Student: The site on this helicase domain of DBP4, an ATP-dependent RNA helicase from Scheffersomyces stipitis, mixes greasy side chains with arginines and exposed backbone. How does a 65-residue minibinder cover the nonpolar parts while satisfying the polar ones?

The target is: SLDQYYIRIPLDEKLDVLWSFIKSHLKSKILVFFSSSKQVQYAYETFRTLQPGISLLKLYGRHKQTSRLETTVKFTQAQYACLFATDIVARGLDFPAIDWVVQVDCPEDAVTYVHRVGRAARFGRQGKSLLMLLPSEEEGMLKRLENNKIEPKFMNIKQKSKKSIRPQLQSLC

The starting binder is: QSRRDKEALAIIQARLKTGKYRPEIRKIGNVTIIDLYNKKGKLVGDAATDNPDLPVVKLAERILQ

A model of the two together, with the target as the first chain:
């Protein structure tokens, strides 16, 4: 079973919201999808510096196969961890039971959406997913999902639980 | 799983000519996911499609390429 959620967030708030999400789910296995290796690296370095209280890992296409396998073993063996990844390197790797799949970047179609969230809830296990949509992406993506009989629920995130990390983001540029 | 999904699994197993792989079919909405596991229960690959006319066997074969 898979509980599917979405939230509408301006671009400049996506990492703040991702940070808040991670901080509220420190006892979870979390897989986070980005569209590019540059986005994975940027988010990883930023969050590593902030010390979120959970093991952070990354996977993207420039890693050697042995390094990707080592990262997958670390993710599996950790009690709780958060892995930042792109679609390309996540395919064909045997991931552990994942509590949350988070899509920071909007998938290009419903098939990509499902391929990502399907990494949760394998073997009948309970899983949850969160899709982060820009206001400009919301109508189109939700329509594509609806055409495939997929209807994620809106998730309301309390404003008081958000923390801004924008000064840290700018200093890393 | 639908009866049609169970028939597709049997065909996939026959075409792979072994018990080397155990396919599982899942659906989220209209999108079909195939997971292939080896004898040790490890995932060797997965694939997804929203094309109702694409045979599930072809999708499984793409995973093994």

Tutor: This one offers strands and loops to the target's helices and loops. All structures and binding changes here are computed by a model that assesses predicted interfaces; none is measured. Each step mutates the working design, the best binder so far.

Student: What do p.Arg26Gln, p.Gly29Asp and p.Tyr37Trp do?

Tutor: Together they underperform badly in silico. Binder Arg26, on the first strand, starts with a hydrogen bond to target Gly118's backbone. Loop residue Gly29 grazes target residues 148 to 150, and second-strand Tyr37 rests on target Phe123. The variant cannot be placed reliably, so the cause is unclear.

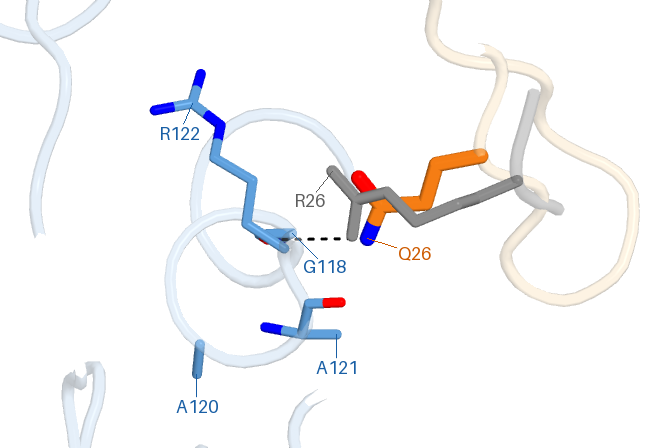
The p.Arg26Gln mutation near target Gly118 and Arg122, with the old side chain gray, the new one orange and target residues blue. In every panel, a dashed line is a polar contact in that particular model; only those that persist from model to model count as bonds in the text.

Student: How about p.Asn30Tyr, p.Asp35Phe and p.Leu43Phe?

Tutor: This set outperforms the start in silico and becomes the working design. Loop position 30 keeps its backbone hydrogen bond to target Asn148. On the second strand, Phe35 trades a salt bridge with target Arg122 for packing against it, while binder Glu24 takes up the charge pairing. Loop residue Phe43 lies against target Leu93 and Asp94, where leucine met Asp94 and Arg122. Binder Arg26 also gains a hydrogen bond to target Ala120's backbone. Credit cannot yet be divided.

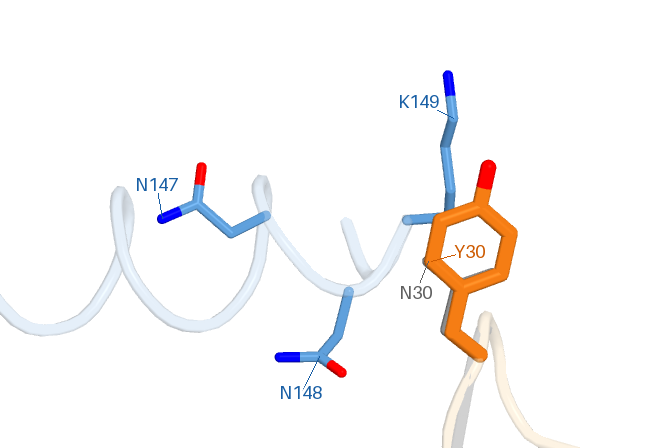
The p.Asn30Tyr mutation beside target Asn148 and Lys149.

Student: What if p.Tyr30Asn reverses one of those?

Tutor: The two are level in silico, and Tyr30 stays. Both residues touch target Asn148 and Lys149 and make the same backbone hydrogen bond. The previous gain therefore seems to come from Phe35, Phe43 or both.

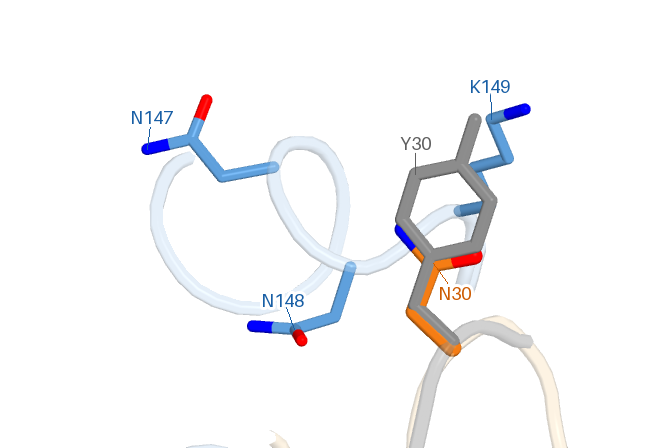
The p.Tyr30Asn mutation beside target Asn148 and Lys149.

Student: And p.Gly45Ala?

Tutor: It outperforms the working design in silico and is carried forward. Neither residue at this third-strand position keeps in contact with the target, but binder Val31 now reaches target Val111, and binder Ile33 reaches target Gly118. Alanine is less flexible than glycine and may steady the sheet, though that is an inference.

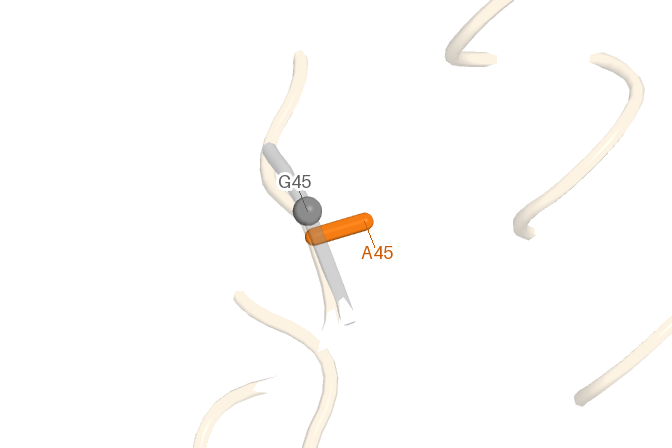
The p.Gly45Ala mutation, with no target residue near enough to draw.

Student: What comes of p.Arg26Ile, p.Phe35Glu and p.Phe43Leu?

Tutor: In silico, they underperform. Ile26 touches target Gly118 but cannot replace arginine's hydrogen bonds to the backbone of target Ala120 and Ala121. Glu35 pairs with target Arg119 instead of covering Arg122. Leu43 meets target Gly92, with a backbone hydrogen bond, but gives up Leu93 and Asp94. The binder shifts, and its Asp46 loses target His115 and Arg119, so the new polar contacts apparently fail to repay the losses.

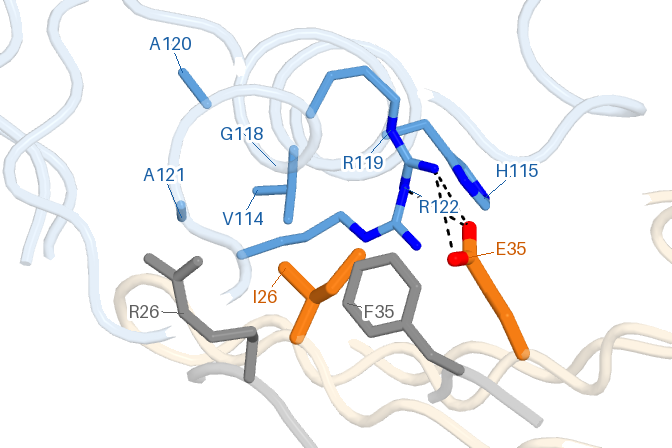
The p.Arg26Ile and p.Phe35Glu mutations near target Gly118, Arg119, Ala121 and Arg122.

Student: What does p.Phe35Tyr do?

Tutor: It underperforms by a wide margin in silico. The ring still lies against target Arg122, and its hydroxyl adds a hydrogen bond to target Gly118's backbone. Yet binder Val31 loses target Val111, and binder Ile33 loses target Gly118. Making room for the hydroxyl may disturb the neighboring packing, so an extra hydrogen bond need not be a gain.

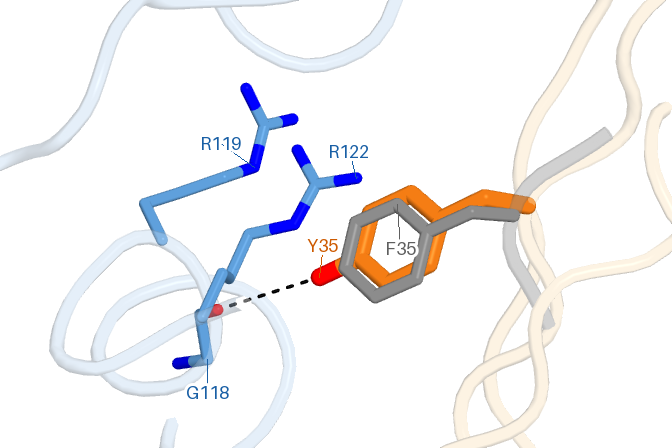
The p.Phe35Tyr mutation near target Gly118, Arg119 and Arg122.

Student: How does p.Tyr30Lys fare?

Tutor: It roughly ties in silico, so tyrosine remains. Lysine keeps the backbone bond to target Asn148 and the contact with Lys149. Three quite different side chains now behave alike, suggesting that the main chain does the work.

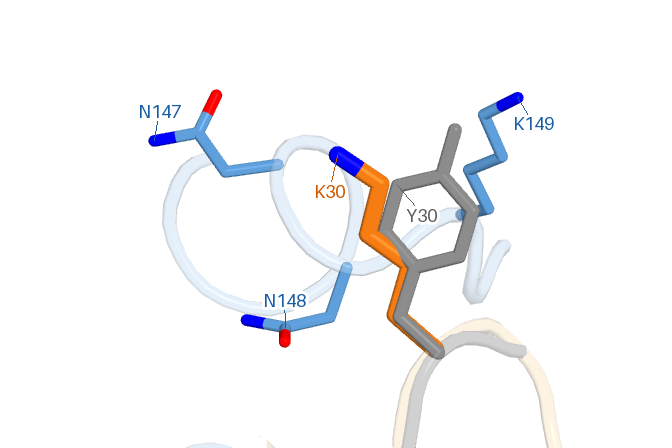
The p.Tyr30Lys mutation beside target Asn148 and Lys149.

Student: And p.Phe43Tyr?

Tutor: There is no appreciable change in silico, and Phe43 is kept. Either ring covers target Gly92, Leu93 and Asp94. Tyrosine adds a hydrogen bond to Gly92's backbone, perhaps only replacing one with water.

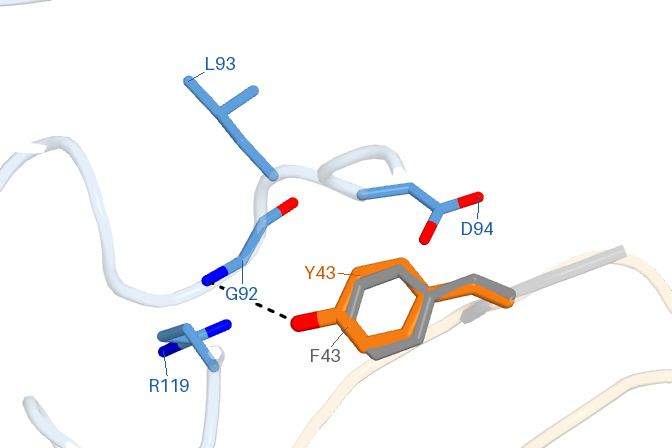
The p.Phe43Tyr mutation beside target Gly92, Leu93 and Asp94.

Student: What about p.Gly29Phe, p.Phe43Leu and p.Ala48Phe?

Tutor: They underperform heavily in silico, with no dependable binding arrangement. Position 43 loses its ring, while rings replace the loop glycine and third-strand Ala48, which sits against target His115. Crowding is plausible but unconfirmed.

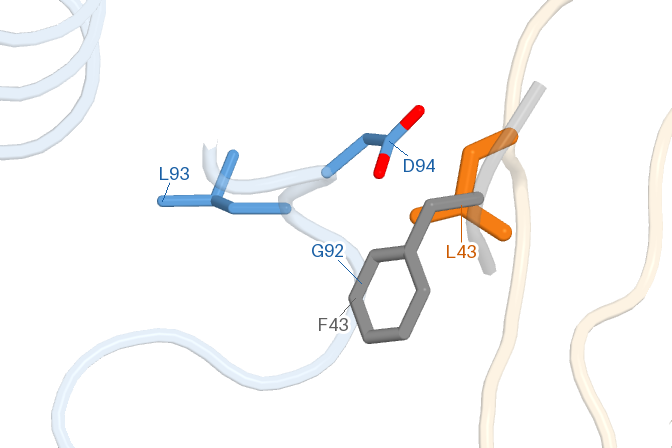
The p.Phe43Leu mutation beside target Gly92, Leu93 and Asp94.

Student: What happens with p.Arg4Lys, p.Arg26Lys and p.Phe35Glu?

Tutor: The variant greatly underperforms in silico. Position 4, in the binder's first helix, lets go of target Ile88. Lys26 bonds to target Gly118's backbone instead of Ala120 and Ala121, and sits near the like charge of Arg122. Glu35 forms a salt bridge with that arginine, but binder Glu24 and Tyr37 lose their links to it. Keeping a positive charge at 4 and 26 does not preserve their contacts here.

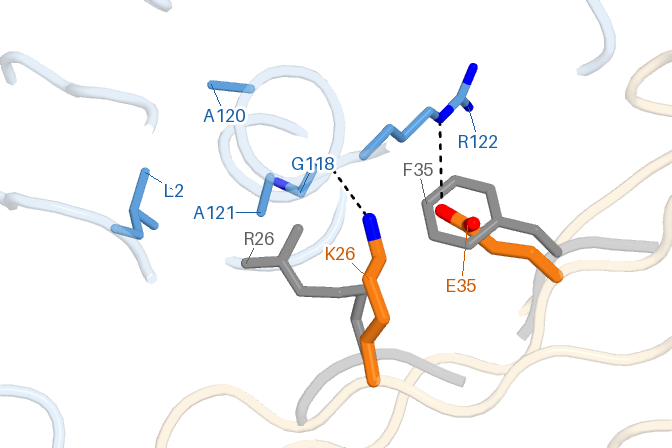
The p.Arg26Lys and p.Phe35Glu mutations near target Gly118, Ala120, Ala121 and Arg122.

Student: And p.Ile28Met, p.Phe43Gln and p.Asp50Tyr?

Tutor: These underperform severely in silico. In the working design, first-strand Ile28 nestles against target Val114 and Ile150, Phe43 covers the target's Leu93 loop, and loop residue Asp50 touches target Val111. The variant's position is too uncertain to tell whether flexible methionine, polar glutamine or bulky tyrosine is responsible.

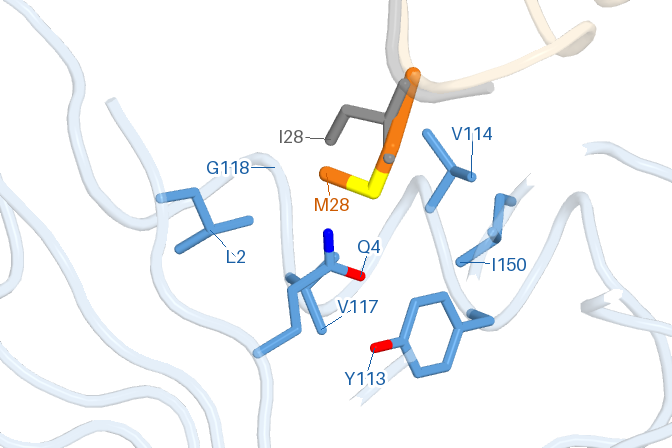
The p.Ile28Met mutation near target Val114, Val117 and Ile150.

Student: What do p.Arg4Glu, p.Asp5Ile and p.Glu24Lys give?

Tutor: A design that underperforms in silico. On the binder's helix, position 4 moves from target Ile88 to Arg91, while Ile5 gives up a salt bridge with Arg91 and only brushes target Val111. First-strand Lys24 rests on target Phe123 instead of pairing with Arg122. Losing those acid-arginine pairs is a reasonable explanation, though neither is tested alone.

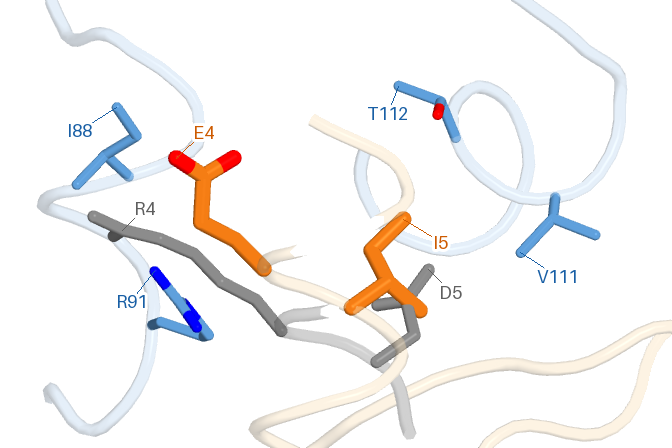
The p.Arg4Glu and p.Asp5Ile mutations near target Ile88, Arg91 and Val111.

Student: How about p.Arg26Met, p.Gly29Tyr and p.Phe35Thr?

Tutor: In silico they underperform sharply, and no trustworthy complex emerges. Methionine lacks the donors that arginine offers the target backbone, threonine lacks the ring that covers target Arg122, and tyrosine adds bulk to the loop. Any could matter.

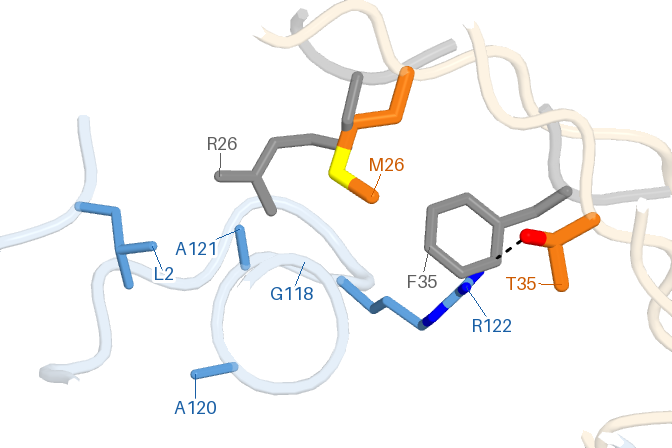
The p.Arg26Met and p.Phe35Thr mutations near target Ala120, Ala121 and Arg122.

Student: What about p.Glu24Ser, p.Arg26Lys and p.Phe35Leu?

Tutor: That combination underperforms by a long way in silico. Ser24 and Leu35 both fall away from target Arg122. Lys26 keeps the bond to target Ala121's backbone but not Ala120's, perhaps because one amino group spans less than arginine's guanidinium. Binder Ile33 also loses target Gly118.

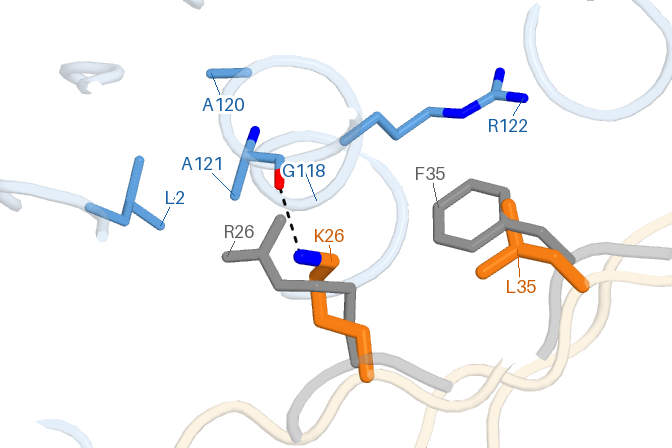
The p.Arg26Lys and p.Phe35Leu mutations near target Ala120, Ala121 and Arg122.

Student: And p.Ile28Val, p.Gly29Thr and p.Ile33Thr?

Tutor: They too underperform strongly in silico. Both binder isoleucines normally touch target Val114, with second-strand Ile33 also meeting His115 and Gly118. Smaller or more polar replacements could thin that nonpolar cover, but the glycine changes too, and the model cannot settle on a placement.

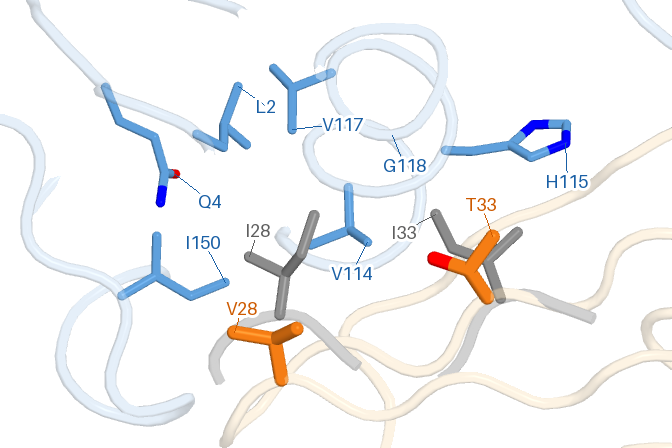
The p.Ile28Val and p.Ile33Thr mutations, overlaid on the earlier design's pose, near target Val114, His115, Gly118 and Ile150.

Student: What does p.Phe35Val do?

Tutor: By itself, it underperforms drastically in silico. Valine no longer reaches target Arg122. Binder Glu24 loses its salt bridge to that arginine, and binder Ile33 and Ala48 lose target Gly118 and His115, respectively. A flat ring may hold the arginine in place and support the surrounding interface in a way a short branch cannot.

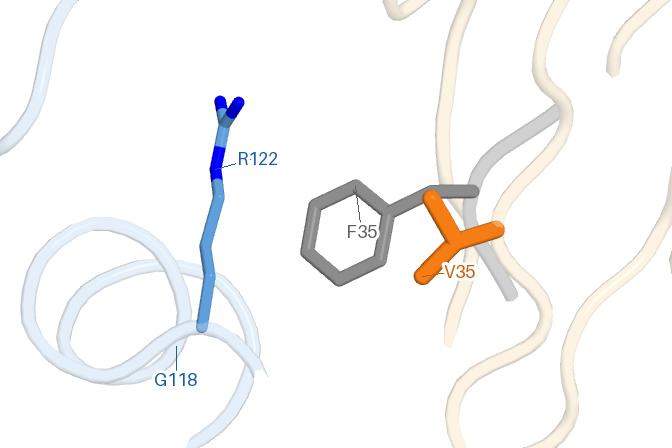
The p.Phe35Val mutation near target Gly118 and Arg122.

Student: What follows from p.Glu24Ile, p.Gly29Asn and p.Phe43Glu?

Tutor: The trio underperforms enormously in silico, without a credible docked structure. Isoleucine cannot form a salt bridge with target Arg122, and Glu43 would bring negative charge near target Asp94. Every variant replacing binder Gly29 has lost a reliable placement, so the loop may need glycine's backbone freedom, although other mutations always accompany that change.

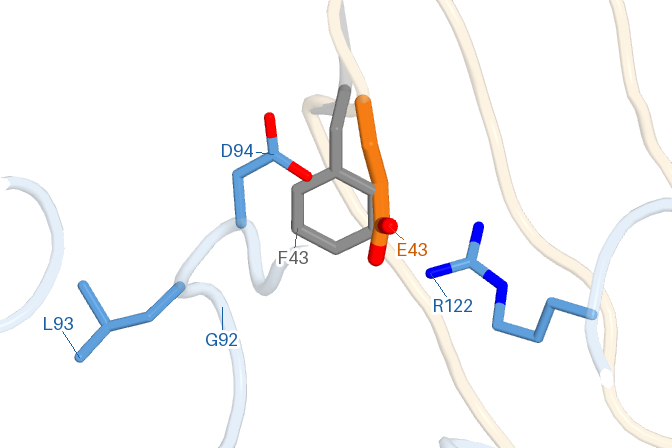
The p.Phe43Glu mutation, overlaid on the earlier design's pose, near target Leu93, Asp94 and Arg122.

Student: Which design comes out best overall?

Tutor: The one carrying p.Asn30Tyr, p.Asp35Phe, p.Leu43Phe and p.Gly45Ala. It far outperforms the start in silico, and its interface is predicted with confidence.

Its sequence is: QSRRDKEALAIIQARLKTGKYRPEIRKIGYVTIIFLYNKKGKFVADAATDNPDLPVVKLAERILQ

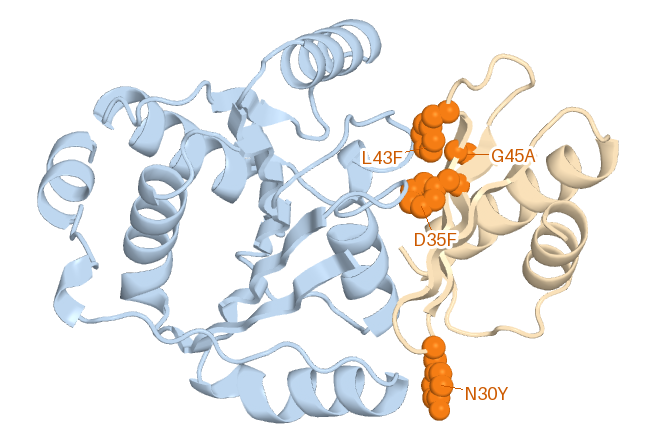
The whole final complex, with the target pale blue, the binder pale orange and side chains differing from the start as orange spheres.

Student: So what does this target want from a binder?

Tutor: The predictions favor nonpolar binder residues at 28, 31 and 33 around target Val114, and phenylalanine at 35 against target Arg122. Position 43 accepts phenylalanine or tyrosine over target Gly92 to Asp94. Alanine is preferred to glycine at 45, while position 30 tolerates varied side chains.

Around that core, the favored design has Arg26 bonding to the target backbone, and Asp5, Glu24 and Asp46 pairing with target Arg91, Arg122 and Arg119, respectively. Those roles, like those of the residues around Val114, rest on modelled contacts and grouped mutations rather than single changes.

The predictions argue most directly against adding a hydroxyl to Phe35 or shrinking it to valine. More tentatively, they discourage replacing Gly29 or Arg26, removing the acids that meet the target's arginines, or trading close packing for an extra polar contact.